Biochemist: The target is the tetratricopeptide repeat group 5 domain-containing protein from Exiguobacterium: MTHATLEQVTTLRQSKQYEQAKQMMRELLETDRTNPYYHFQMAWCFDNLGEEQAAVPHYEFAIANGLDTRFLTDAFIGLGSTYRALGQYAAAHDTFTEGLVRFPDSTGLKTFLALTLFNLKQHEEAMQQLLDVITTMTPDSDVHTYRQALRYYRDHLHDVSKT

The starting nanobody, numbered sequentially like the target, is: QVQLVETGGGLVQPGGSLRLSCTASGFPVSDSAMYWVRQAPGKGLEWLSGIVPRSNLKSYARSVKGRFTISRDNAKNTLYLQMNSLQPDDTAVYFCVKTESNPETGDYYEYWGQGTQVTVSS

Structural biologist: None of these binders has been made or tested, so every structure and binding effect is a prediction.

Biochemist: Is the serine 101 to lysine variant, in CDR3, a weaker or stronger partner for the target?

Structural biologist: Weaker, the predictions suggest. The serine only grazes target Arg102 and Phe103, and the variant has no reliable pose to explain the decline. Serine stays.

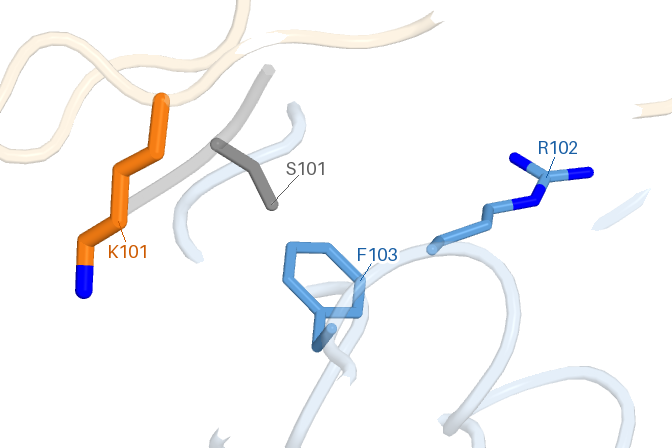
Serine 101 to lysine, laid onto the earlier pose, with the old side chain gray, the new one orange and target Arg102 and Phe103 blue. Here and below, any dashes link polar atoms that lie close in one sampled model; only those that persist from model to model count as bonds in the text.

Biochemist: If we changed serine 59 to lysine in CDR2, should we expect improvement?

Structural biologist: No, expect a decline. The serine hydrogen-bonds to the backbone of target Asp94 and rests against Thr97 and Glu98. Lysine's placement is uncertain, but it is probably too long to reproduce that bond.

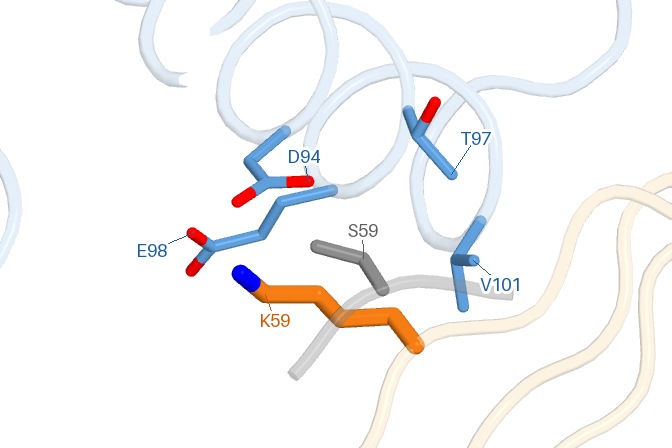
Serine 59 to lysine, with target Asp94, Thr97, Glu98 and Val101.

Biochemist: Any binding benefit from proline 53 to tyrosine, also in CDR2?

Structural biologist: None, it is a predicted liability. The proline lies against target Pro104. No dependable pose emerges with tyrosine, which may spoil a close fit between two compact rings.

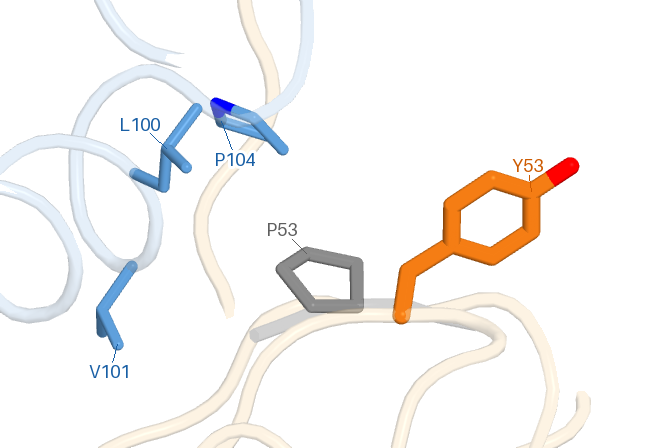
Proline 53 to tyrosine, with target Leu100, Val101 and Pro104.

Biochemist: Does glycine 106 to tryptophan in CDR3 leave affinity intact?

Structural biologist: No, predicted affinity drops. The glycine just brushes target Thr69, and the variant cannot be placed with confidence. The loop may need glycine's flexibility or lack room for a bulky ring.

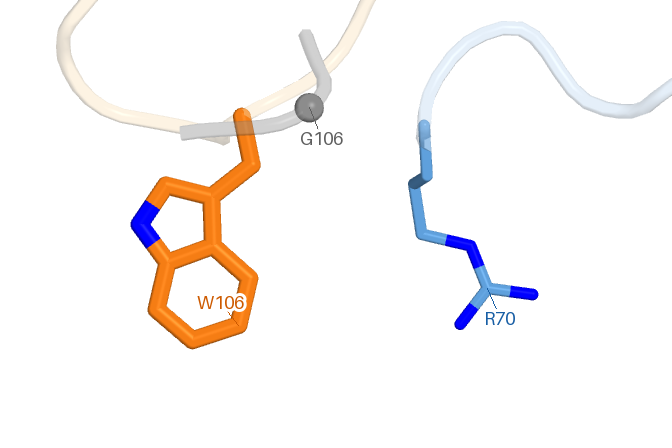
Glycine 106 to tryptophan, laid onto the earlier pose, with target Arg70.

Biochemist: Does arginine 54 to asparagine in CDR2 make a weaker or stronger partner?

Structural biologist: Neither, as modelled. The arginine hardly reaches target Asp105, and asparagine makes no lasting contact, so the charge seems to contribute little. The starting sequence remains the working design.

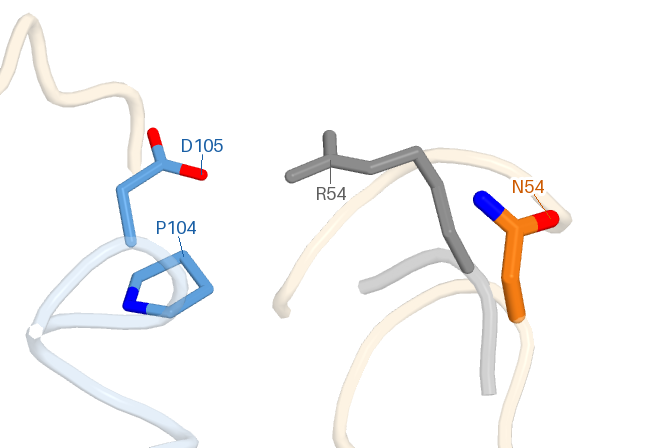
Arginine 54 to asparagine, with target Pro104 and Asp105.

Biochemist: If we introduced threonine 99 to valine in CDR3, should the binder improve?

Structural biologist: Yes, improvement is expected. Threonine skims target Arg102, whereas valine packs against it, and binder Pro103 gains contact with target Asp105. Exchanging a hydroxyl for a methyl plausibly suits the hydrocarbon stretch of the arginine. Val99 joins the working design.

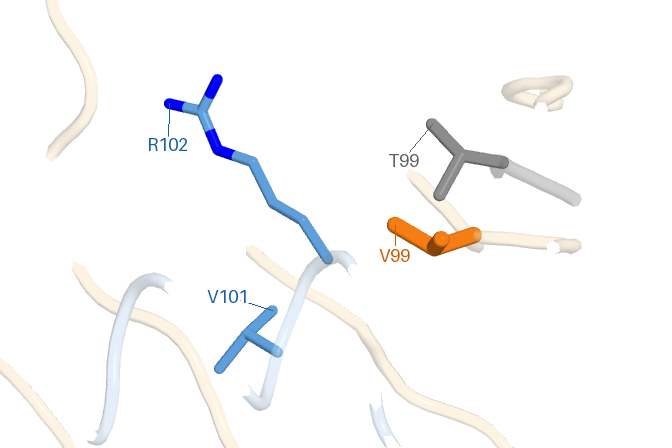
Threonine 99 to valine, with target Val101 and Arg102.

Biochemist: Any benefit from proline 53 to serine?

Structural biologist: None, it is predicted to be a severe liability, and the pose is unresolved. Since both a small and a large replacement do worse, proline's rigidity and its fit against target Pro104 probably matter more than size alone.

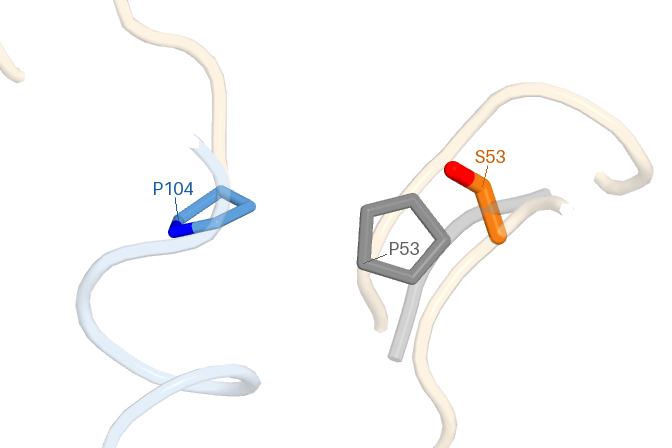
Proline 53 to serine, with target Pro104.

Biochemist: Does affinity hold up with valine 52 to serine in CDR2?

Structural biologist: No, computed affinity falls sharply. The valine nestles against target Leu100 and Val101. The variant has no trustworthy pose, but a small polar side chain would presumably cover that hydrophobic patch poorly.

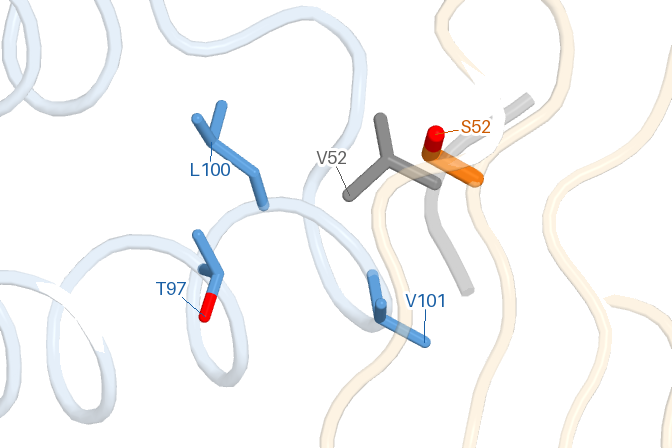
Valine 52 to serine, with target Thr97, Leu100 and Val101.

Biochemist: Is the glutamate 100 to aspartate variant, in CDR3, weaker or stronger?

Structural biologist: Stronger, by prediction, although neither side chain holds a contact with the target. Binder Ser101 now packs against target Phe103 and binder Pro103 against target Ser106, while binder Ala33 loses target Val101. The shorter side chain may let the loop settle differently while keeping its charge. Asp100 is carried forward.

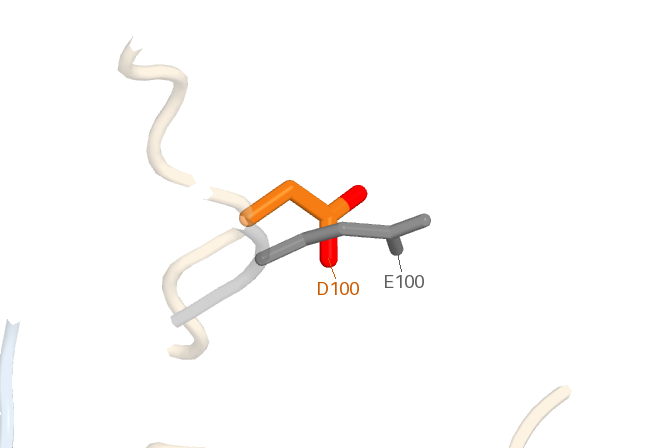
Glutamate 100 to aspartate, with no target residue close enough to draw.

Biochemist: Should we expect improvement from glycine 50 to alanine in CDR2?

Structural biologist: No, expect a steep decline. Glycine scarcely meets target Val101, while the new alanine packs against it, as does binder Ala33. However, binder Trp47 and Ser59 both lose target Glu98, and Ser59 loses its hydrogen bond to target Asp94. The added methyl may wedge the neighbouring surfaces apart.

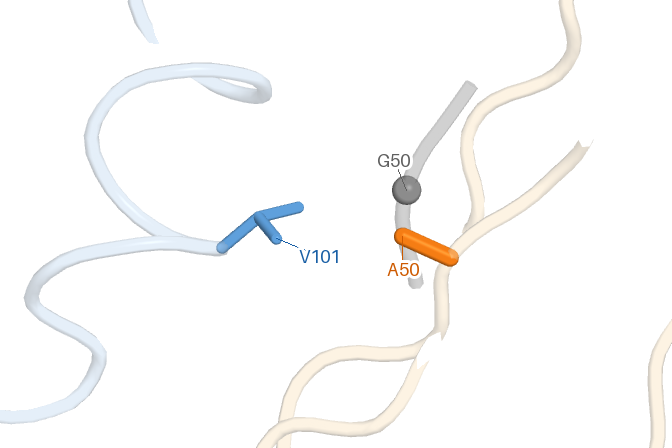
Glycine 50 to alanine, with target Val101.

Biochemist: Any binding benefit from glycine 50 to phenylalanine?

Structural biologist: None, the predicted penalty is large. No convincing pose is found, but together with the alanine result, this suggests there is little room for a side chain beside target Val101.

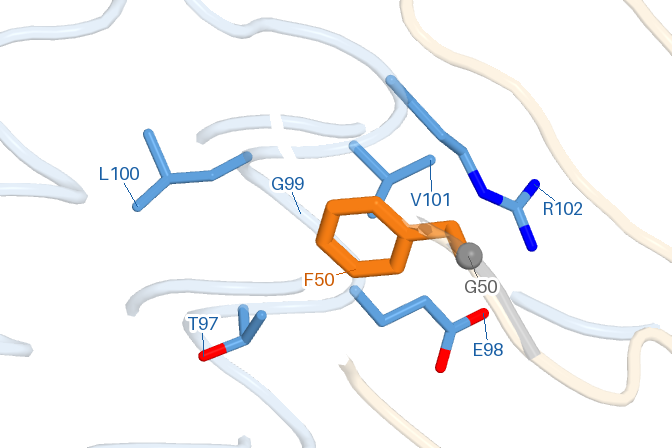
Glycine 50 to phenylalanine, laid onto the earlier pose, with target Thr97 through Arg102.

Biochemist: Does serine 101 to lysine leave affinity intact in the current working design?

Structural biologist: No, modelled affinity drops a long way. Here the serine hydrogen-bonds to the backbone of target Arg102 and lies against Phe103. Lysine trades both for a salt bridge with target Asp105. Binder Ala33 regains target Val101, and binder Val99 and Tyr108 reach target Pro104. But binder Pro103 loses target Asp105 and Ser106, and Tyr108 leaves target Thr69. The long side chain seems to displace CDR3 at a cost the salt bridge cannot repay.

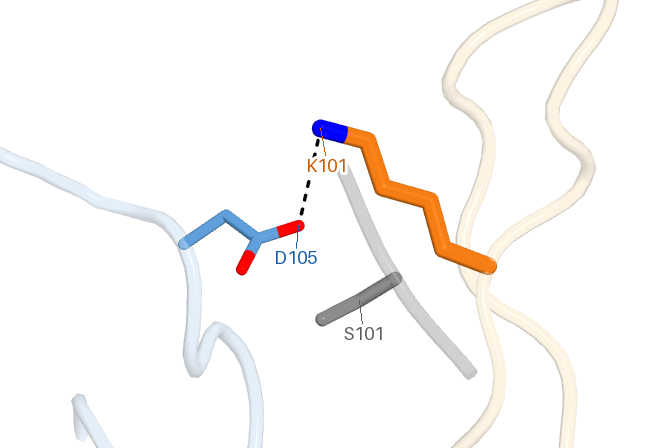
Serine 101 to lysine, with the old binder laid onto the new pose and target Asp105 shown.

Biochemist: Is the binder weaker or stronger with asparagine 102 to tyrosine in CDR3?

Structural biologist: Weaker, it appears from the prediction. Asparagine lightly touches target Phe103, tyrosine finds no stable partner, and binder Pro103 loses target Ser106. The ring may disturb the loop without offering anything in return.

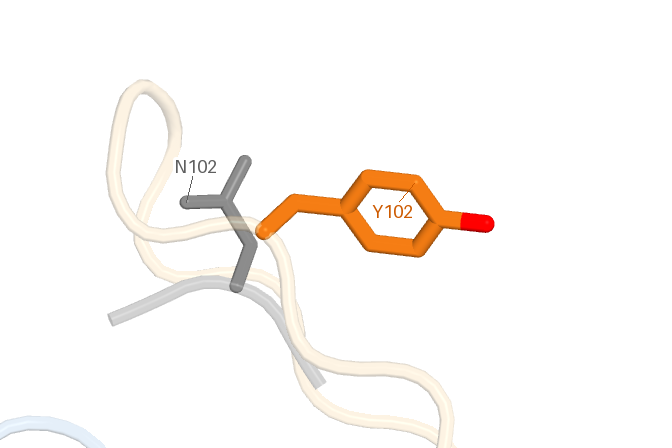
Asparagine 102 to tyrosine, with no target residue close enough to draw.

Biochemist: If we changed alanine 33 to glycine in CDR1, should the binder improve?

Structural biologist: Yes, improvement is expected. Alanine sits against target Pro104, whereas glycine merely grazes target Val101. Binder Ser101 also stops packing against target Phe103, and binder Pro103 against target Ser106. These contacts do not explain the gain, but Gly33 enters the working design.

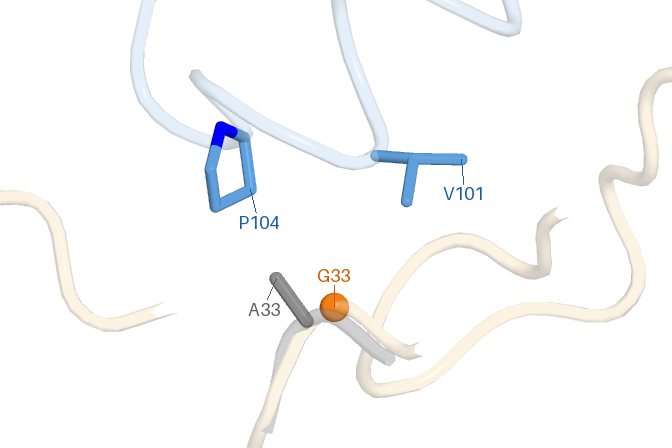
Alanine 33 to glycine, with target Val101 and Pro104.

Biochemist: Any benefit from arginine 54 to lysine?

Structural biologist: No benefit and no harm is predicted. Arginine's contact with target Asp105 is marginal and lysine keeps none, which again suggests a tolerant position. Arginine stays.

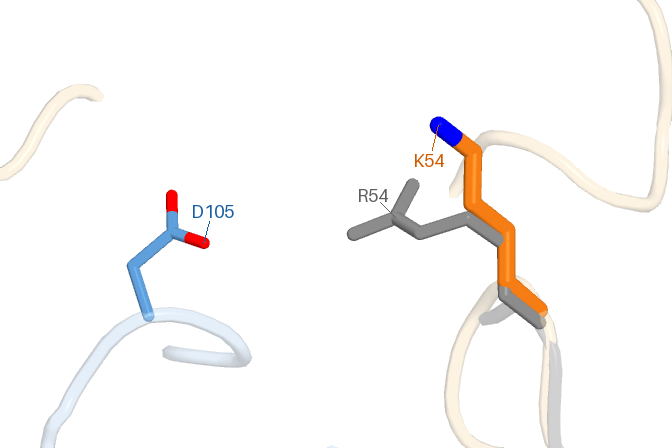
Arginine 54 to lysine, with target Asp105.

Biochemist: Which design ranks best overall?

Structural biologist: The one combining threonine 99 to valine, glutamate 100 to aspartate and alanine 33 to glycine. It is predicted to bind far better than the start, with a confidently modelled interface: QVQLVETGGGLVQPGGSLRLSCTASGFPVSDSGMYWVRQAPGKGLEWLSGIVPRSNLKSYARSVKGRFTISRDNAKNTLYLQMNSLQPDDTAVYFCVKVDSNPETGDYYEYWGQGTQVTVSS

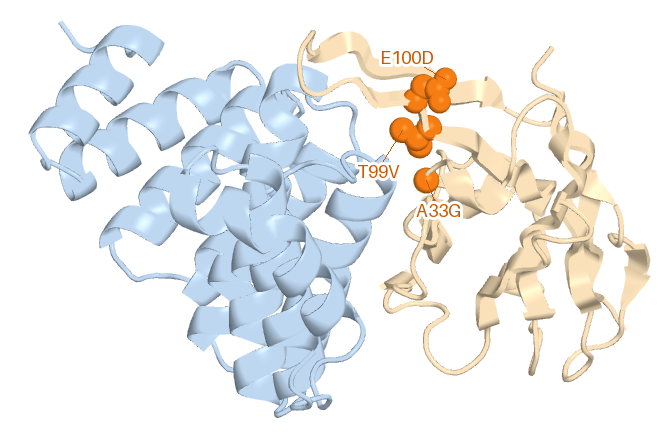
The whole final complex, with the target pale blue, the binder pale orange and the side chains that differ from the start as orange spheres.

Biochemist: So what does this target want from a binder?

Structural biologist: The predictions favor hydrophobic cover for target Leu100, Val101 and Pro104, supplied by binder Tyr35, Val52 and Pro53. Beside that patch, binder Trp47 meets target Glu98, and binder Arg62 hydrogen-bonds to target Tyr83. Target Asp94 takes a backbone hydrogen bond from the binder's small Ser59 and a salt bridge from its Lys65.

In CDR3, they favor nonpolar Val99 against target Arg102, the short Asp100, and Ser101 bonding to that arginine's backbone. Binder Pro103 rests on target Asp105, and the binder's aromatic Tyr108 spans target Thr69, Arg102 and Phe103.

They also favor glycine at binder positions 33 and 50, while position 54 tolerates asparagine or lysine. They argue against lysine at 59 or 101, serine at 52, replacing Pro53, and large aromatic rings at 50, 102 or 106.